# Side-chain swaps in a nanobody designed against an Actinomycetota protein

The target was a pyridoxamine 5'-phosphate oxidase putative domain-containing protein from Actinomycetota.

Target sequence: MAQVIEENGELVIRLSLREKIFALHGNPRAKAVDLIATTESENPWSKEVLRGVRAPGTGIPYLVLLGTMRFKSGKDFTAIYKRGPVRIYEFKAGEFKRWVVSI

Starting nanobody, numbered sequentially rather than by an antibody scheme: EVQLVESGGGVVQPGGSLRLSCAASGFGSNAYWYYWYRQAAGIERELIAYIDDSENTKYVDSVKGRFTISRDNSENTMYLQMNSLRAEDTGLYYCARSIGHSRRRPPRESEISHWGQGTLVTVSS

A model of the two together, with the target as the first chain:
């Protein structure tokens, strides 16, 4: 399961090899100084949480959403498993606007 | 560079009170969770309390009702008010910080991103 850690001023999503393959992405990284908010949601499979379309990555509704979600103004990285809660990390800069990660 | 600096430790009689502070230098954010751990001589460091980004608190049973954790985001400072101190509370008290863990379980130490150097609390007559 993906785990968010902080090392040397960076936030990193540690992905297993299988997760990297299905996400078609290495460990996402962001500067800790760019983190502006975190929130939690009990309903990650909703339009209030998910935005855009998956490209690239792996998705099976209510089971897994692992990879990049793209929309007009940017992209989010998702690592969502089953129906459990997620933590949403919001950034002011970097590769992804948000990370949405099962907890 | 982020540093966590504890203060407020000292020597106190049983039944007394101390207030520990943990000041974060460098980068701060309201998104961080703060933790107090303590370590008695010869024992592994143990979690005693934490406070999340919404100021919800959690305590281990041995300190519940006696210790109160709080935070002041405008000062990047966390506090531990310790009342009704006992000899068993003697130890080195560490503050710690992370971007959070699950509210449904105790944190793993691997989830802690920064540790303070510790402040000594001695409860003796």

Every structure and binding outcome described here was predicted by computation, not measured.

1. The swaps Ile99Val, Gly100Ala and Ser113Thr, all in CDR3, were together predicted to be deleterious. In the starting design, which served as the first template, Ile99 lay against the target's Val4, Leu11 and Tyr89, Gly100 grazed target Arg87, and Ser113 hydrogen-bonded to target Glu6. Although each swap added or removed only one carbon, the variant could not be placed reliably on the target. The template was kept.

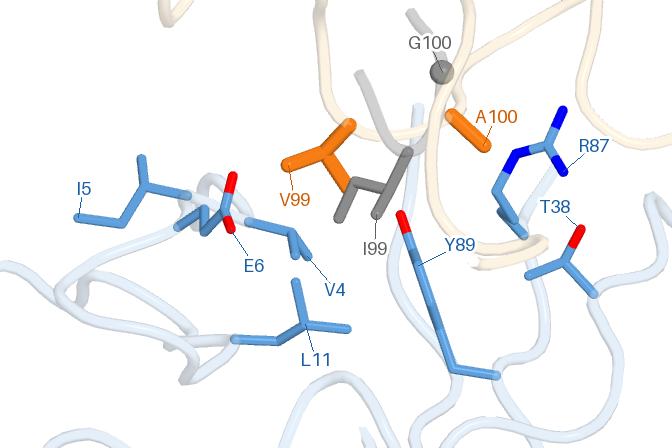
Ile99Val and Gly100Ala near target Val4, Leu11, Arg87 and Tyr89, with old side chains in gray, new ones in orange and target residues in blue. The close-ups each come from a single predicted structure, whose polar contacts are dashed; the text goes by what most predictions agree on, which may be fewer bonds.

2. Asp53Phe, Ser98Gly and Ser110Glu gave a far better predicted binder. In CDR2, Asp53 had hydrogen-bonded to target Thr38, whereas the phenylalanine ring spread across target Thr38, Thr39 and Glu40. Ser110 had scarcely reached the target's Gln3 and Ile5, but the longer glutamate formed a hydrogen bond to Gln3. Residue 98 made no lasting contact in either form. The gains apparently outweighed the loss of Ile99's contact with target Tyr89 and of a salt bridge from Arg104 to target Glu42. This variant became the template.

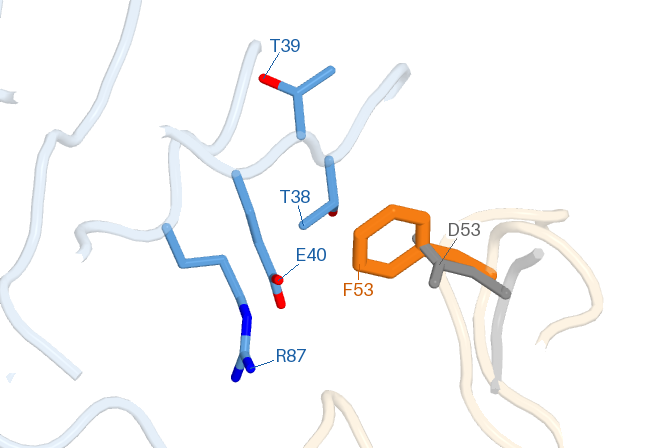
Asp53Phe beside target Thr38, Thr39, Glu40 and Arg87.

3. Ile99Phe with Glu111Thr was expected to reduce affinity greatly. Ile99 had rested on target Leu11, and Glu111 had lightly brushed target Gln3. No dependable binding mode emerged for the variant, and it was dropped. The ring may have been too bulky for the site, but its effect could not be separated from that of the threonine.

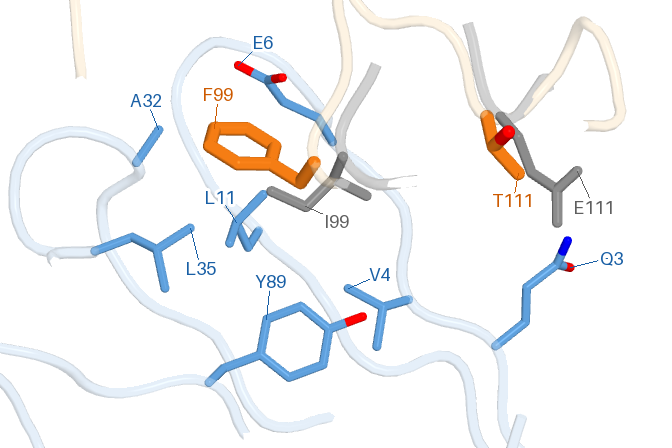
Ile99Phe and Glu111Thr with target Gln3, Val4, Leu11 and Tyr89.

4. The combination of Phe27Arg, Arg108His and Glu110Tyr was predicted to be harmful. Arg27 retained the phenylalanine's contacts with target Ala32 and Val33 and added a salt bridge to target Glu6. Tyr110 kept the hydrogen bond to target Gln3 and leaned on neighboring Ile5, while His108 gave up only a faint contact with Gln3. These contacts did not explain the decline. The template stood.

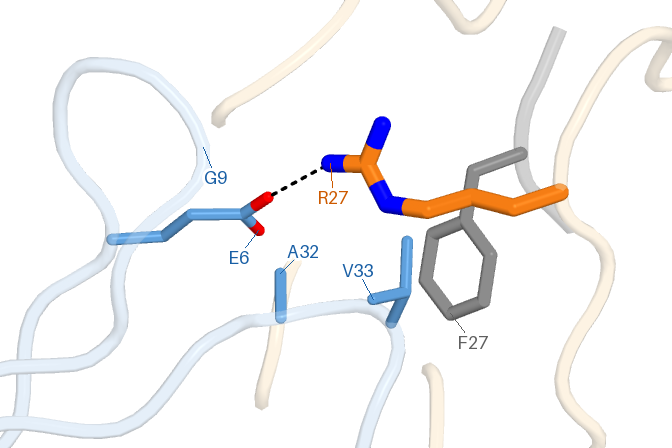
Phe27Arg near target Glu6, Ala32 and Val33.

5. Asn30Phe and Ile99Arg produced a much poorer predicted binder. Asn30 had had no regular partner, whereas Ile99 had sat against target Leu11. Bringing a charge into those nonpolar surroundings was a plausible cost, although the variant's position was too uncertain to confirm it. Neither swap was retained.

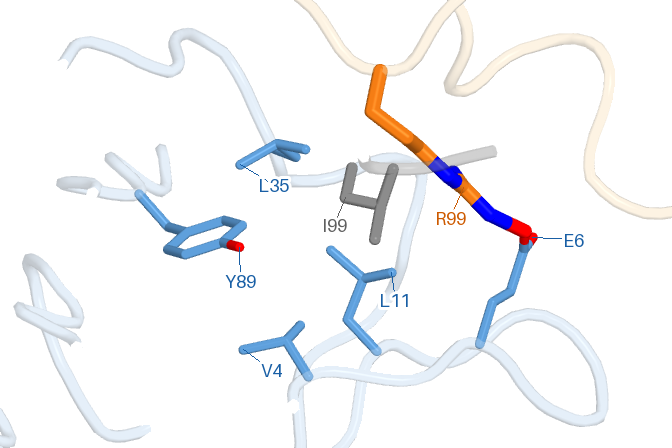
Ile99Arg among target Val4, Glu6, Leu11 and Tyr89.

6. Gly28Thr together with Glu55Gly was expected to enhance affinity. Neither position engaged the target consistently, before or after, but elsewhere the binder's Glu111 settled against target Gln3. The benefit was therefore probably indirect, perhaps arising from altered flexibility in CDR1 and CDR2 or from the removal of a negative charge. Both swaps entered the template.

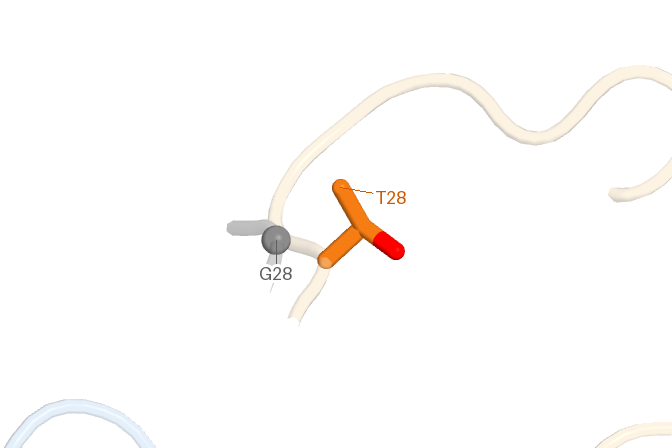
Gly28Thr, with no target residue near enough to be drawn.

7. Arg104Val and Ser113Tyr were predicted to be strongly deleterious. In the template, Arg104 had donated a hydrogen bond to the backbone of target Ile103, and Ser113 had fitted against target Glu6. A valine side chain cannot make that bond, and tyrosine needs far more room than serine. Either could explain why no convincing complex was obtained, and both were discarded.

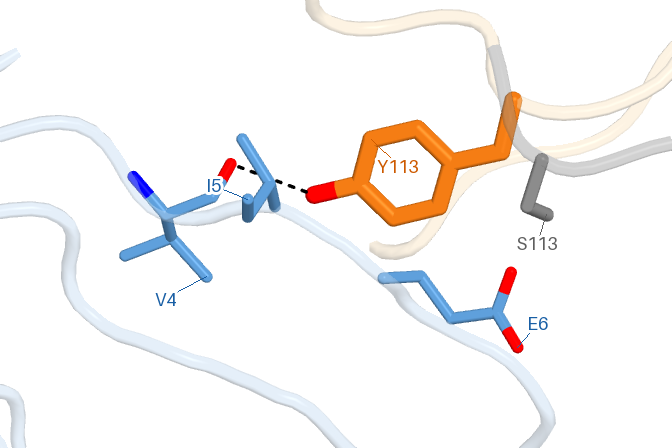
Ser113Tyr beside target Val4, Ile5 and Glu6.

8. Phe53Asp and Glu110Ser, which restored two starting residues, made a far poorer predicted binder. Asp53 recovered its hydrogen bond to target Thr38 in place of the ring's contact with Thr38 and Glu40. Ser110 only skimmed target Gln3, and the binder's Glu111 lost its hold there as well. Arg104 exchanged its bond to the target backbone for a salt bridge with target Glu42. The template was kept, and the result suggested that Phe53, Glu110 or both had contributed to the gain in variant 2.

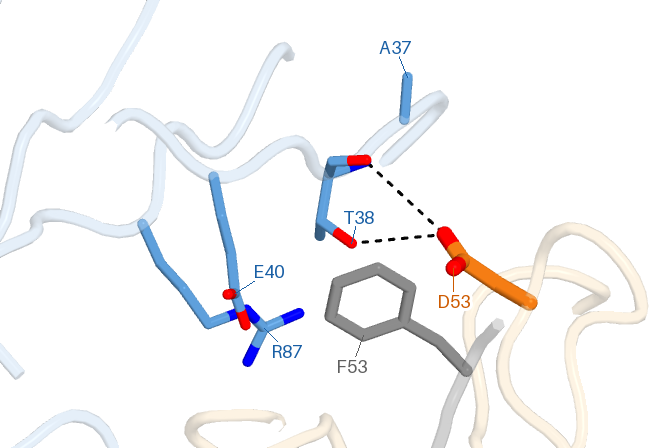
Phe53Asp with target Ala37, Thr38, Glu40 and Arg87.

9. Trp33Tyr, Phe53Asp and His101Phe were jointly predicted to be very harmful. Trp33 had lain against target Arg87, which the smaller tyrosine hardly reached. His101's backbone hydrogen bond to that arginine gave way to contact between Phe101 and target Ile103, and the binder's Ile99 withdrew from target Val4 and Ile5. Asp53 bonded to target Thr38 and paired with Arg87, but these polar gains apparently could not offset the losses. The variant was set aside.

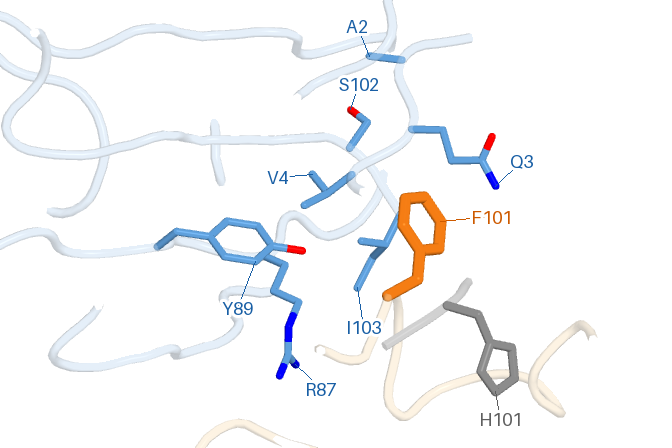
His101Phe near target Val4, Arg87, Tyr89 and Ile103.

10. Phe53Asp, Gly55Glu and Glu110Ser were expected to reduce affinity sharply. Asp53 again replaced the ring's contacts with a hydrogen bond to target Thr38, Ser110 let go of target Gln3, and residue 55 remained without a steady partner. The nanobody shifted, so that Ile99 and Gly100, instead of His101, made backbone hydrogen bonds to target Arg87. This echoed the decline in variant 8, and the template was unchanged.

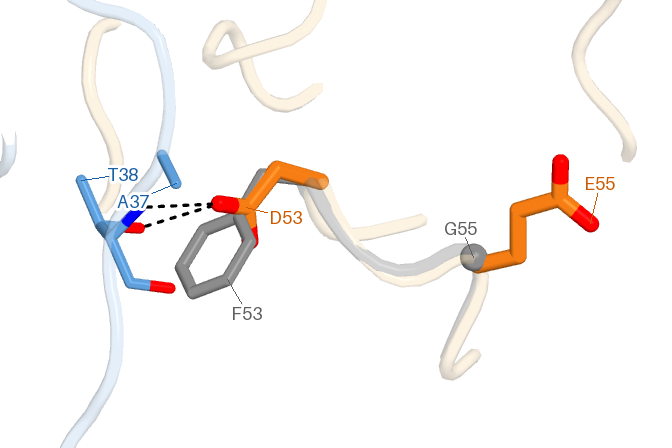
Phe53Asp and Gly55Glu near target Ala37 and Thr38, with the old binder superimposed on the new pose.

11. Glu111Trp alone was predicted to be severely deleterious. The glutamate had both touched and hydrogen-bonded to target Gln3, and with tryptophan the nanobody had no well-defined placement. A large indole cannot accept hydrogen bonds as a carboxylate does, so lost bonding, added bulk or both were probably responsible. Glu111 stayed.

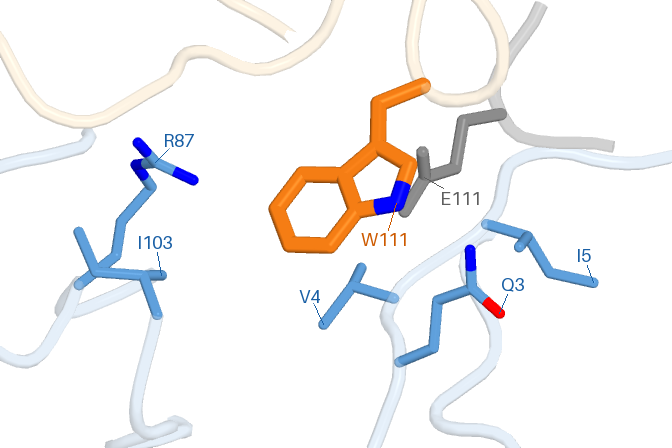
Glu111Trp with target Gln3, Val4 and Ile5.

12. Arg108Pro yielded a much poorer predicted binder. The arginine had only grazed target Gln3 and the proline made no steady contact, yet the effects spread widely. Trp33 left target Arg87, Ile99 left target Ile5, and Arg104 lost its bond to target Ile103, while Gly100 and His101 made new contacts. Proline restricts the backbone and may have reshaped CDR3. The swap was not kept.

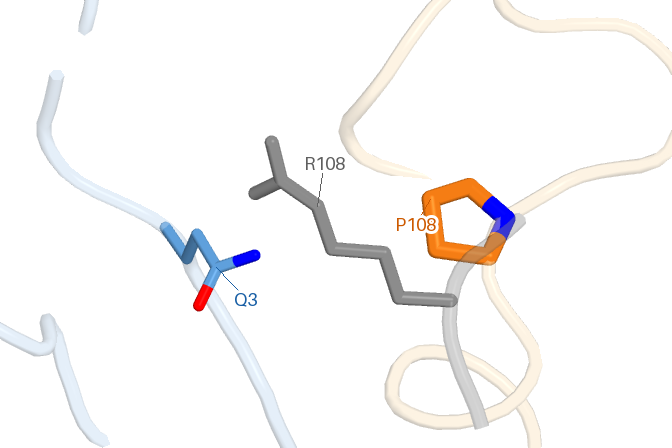
Arg108Pro near target Gln3.

13. Ile99Pro was predicted to be harmful. Proline met the same target residues as isoleucine, namely Val4, Ile5 and Leu11, so the contacts offered no explanation. Its ring may have fitted less closely or strained the loop. The template retained isoleucine.

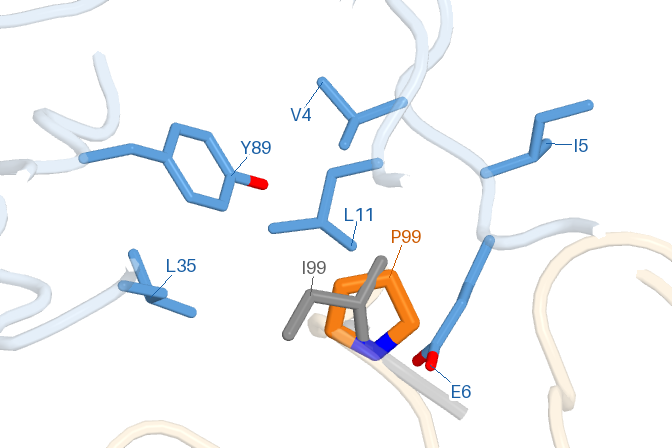
Ile99Pro among target Val4, Ile5 and Leu11.

14. Ala31Ser, Arg103Lys and Glu111Arg were expected to reduce affinity substantially. Ala31 had been in marginal contact with target Leu35 and Thr38, the binder's Arg103 had formed a salt bridge with target Glu40, and Glu111 had bonded to target Gln3. The variant gave no trustworthy complex and was dropped. In light of variant 11, the charge reversal at position 111 was a reasonable suspect, though unproven.

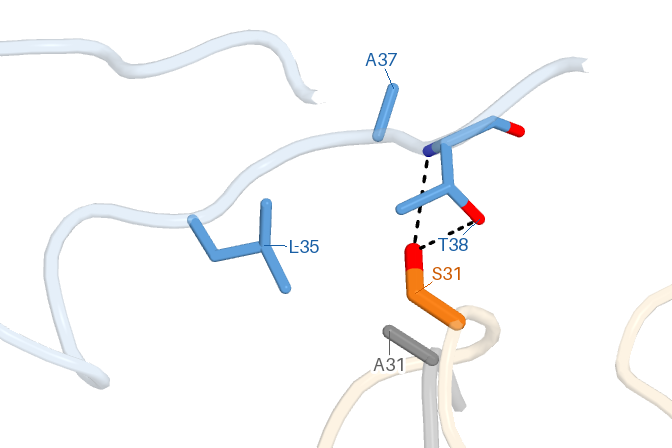
Ala31Ser beside target Leu35, Ala37 and Thr38.

15. Gly100Gln paired with Ser113Asn was predicted to be highly deleterious. Gly100 had just reached the target's Val4 and Arg87, and Ser113 had abutted target Glu6. Both swaps enlarged small residues close to the target, so crowding was possible, but the variant's orientation was too doubtful to show it. The template remained as before.

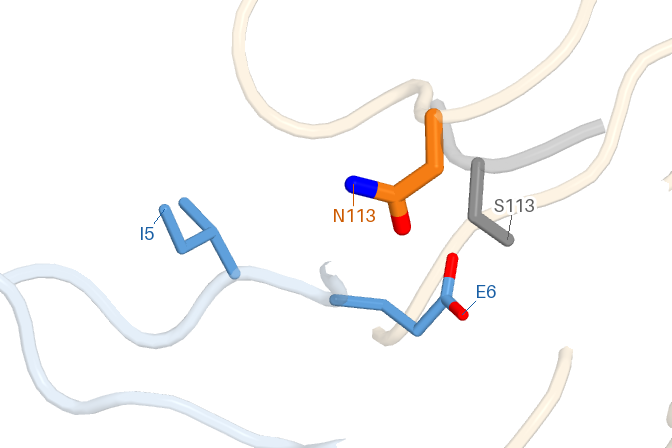
Ser113Asn next to target Ile5 and Glu6.

16. With Phe27Leu and Phe53Tyr, the nanobody was a far poorer predicted binder. Leu27 reached target Val33 but no longer Ala32. Tyr53 stayed on target Thr38 and hydrogen-bonded to its backbone, but lost contact with target Glu40, and the binder's Glu111 sat less closely against target Gln3. The new bond seemed insufficient to repay the lost packing, and neither swap was carried forward.

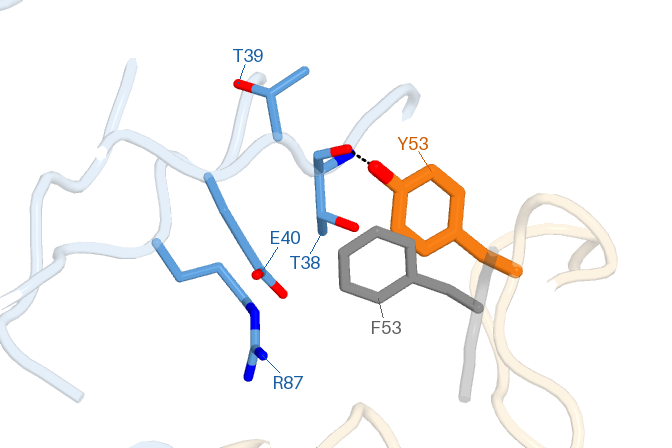
Phe53Tyr with target Thr38, Thr39, Glu40 and Arg87.

17. Ala31Ser by itself was predicted to be beneficial. Where alanine had made only glancing contact, serine rested against target Leu35 and hydrogen-bonded to target Thr38. A small hydroxyl group apparently suited this partly polar site. The decline in variant 14 therefore probably came from one or both of its other swaps. Ser31 joined the template.

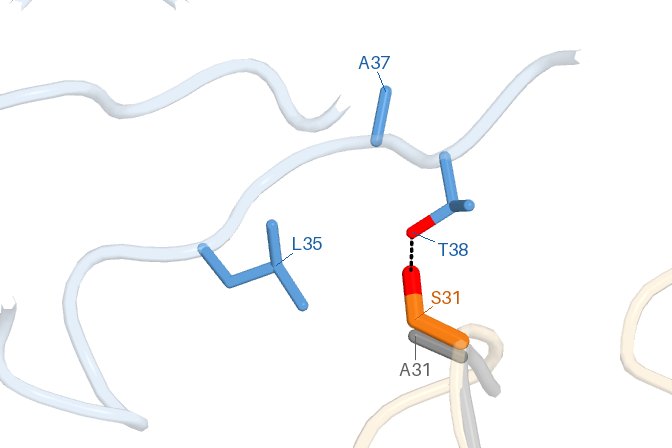
Ala31Ser near target Leu35, Ala37 and Thr38.

18. Phe27Trp was predicted to be roughly neutral. Tryptophan covered target Ala32 and Val33 just as phenylalanine had, suggesting that this nonpolar patch accepted either ring. The binder's Ser31 gained a hydrogen bond to the backbone of target Thr38 without evident benefit, and the template kept Phe27.

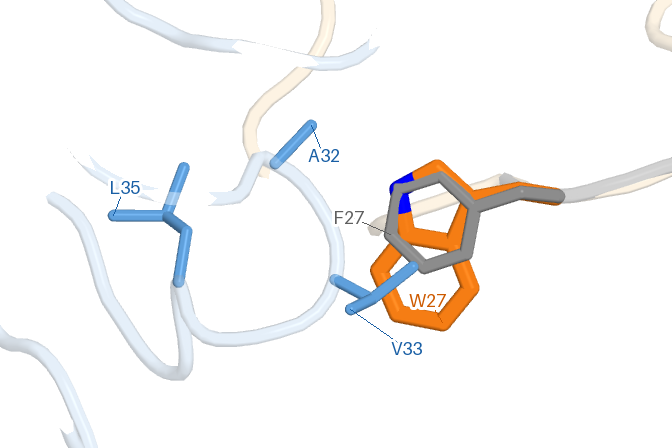
Phe27Trp beside target Ala32, Val33 and Leu35.

19. Tyr32Met and Ser102Lys were expected to reduce affinity greatly. Tyr32 had lain against target Glu6 and hydrogen-bonded to it, whereas the binder's Ser102 had only brushed target Ile103. Methionine lacks both the ring and the hydroxyl, which offered one explanation, but the variant could not be positioned with any certainty and the lysine may have contributed. The template was retained.

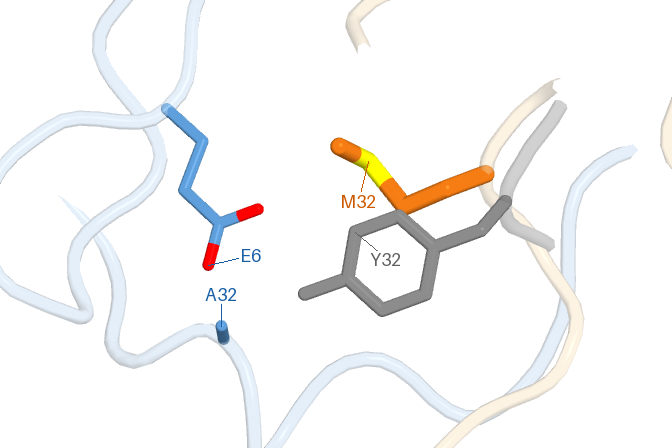
Tyr32Met near target Glu6 and Ala32, with the variant superimposed on the earlier design's pose.

The best design was variant 17, a far better predicted binder than the starting nanobody. It carried Gly28Thr, Ala31Ser, Asp53Phe, Glu55Gly, Ser98Gly and Ser110Glu, and its interface was modelled with confidence.

Final sequence: EVQLVESGGGVVQPGGSLRLSCAASGFTSNSYWYYWYRQAAGIERELIAYIDFSGNTKYVDSVKGRFTISRDNSENTMYLQMNSLRAEDTGLYYCARGIGHSRRRPPREEEISHWGQGTLVTVSS

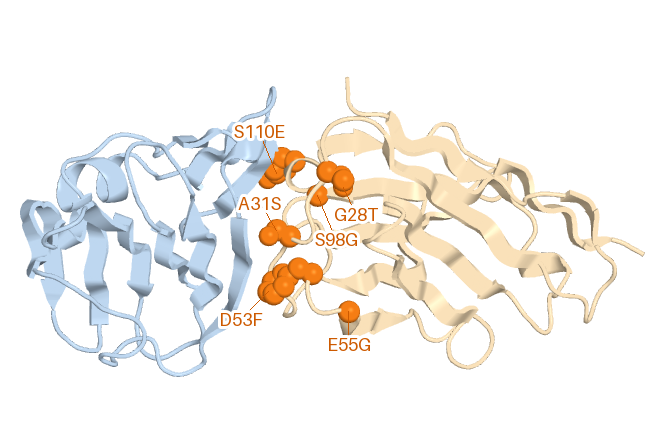
The whole final complex, with the target in pale blue, the binder in pale orange and side chains that differ from the start as orange spheres.

The predictions favored a binder that combined nonpolar contacts with well-placed hydrogen bonds. The nonpolar contacts came from isoleucine at 99 against target Val4, Ile5 and Leu11, phenylalanine or tryptophan at 27 over target Ala32 and Val33, phenylalanine at 53 across target Thr38 to Glu40, and tryptophan at 33 against target Arg87. For polar contacts, they favored glutamates at 110 and 111 facing target Gln3, serine at 31 facing target Thr38, and Tyr32 with a small Ser113 facing target Glu6. His101's backbone bond to target Arg87 and Arg103's salt bridge to target Glu40 completed the interface.

Single swaps argued against proline at binder positions 99 and 108 and tryptophan at 111. Combined swaps argued, less conclusively, against enlarging Gly100 or Ser113, placing bulk or charge at 99, replacing Tyr32 or Trp33, and returning to aspartate at 53. In general, the predictions did not favor a new hydrogen bond or salt bridge when it came at the expense of existing packing.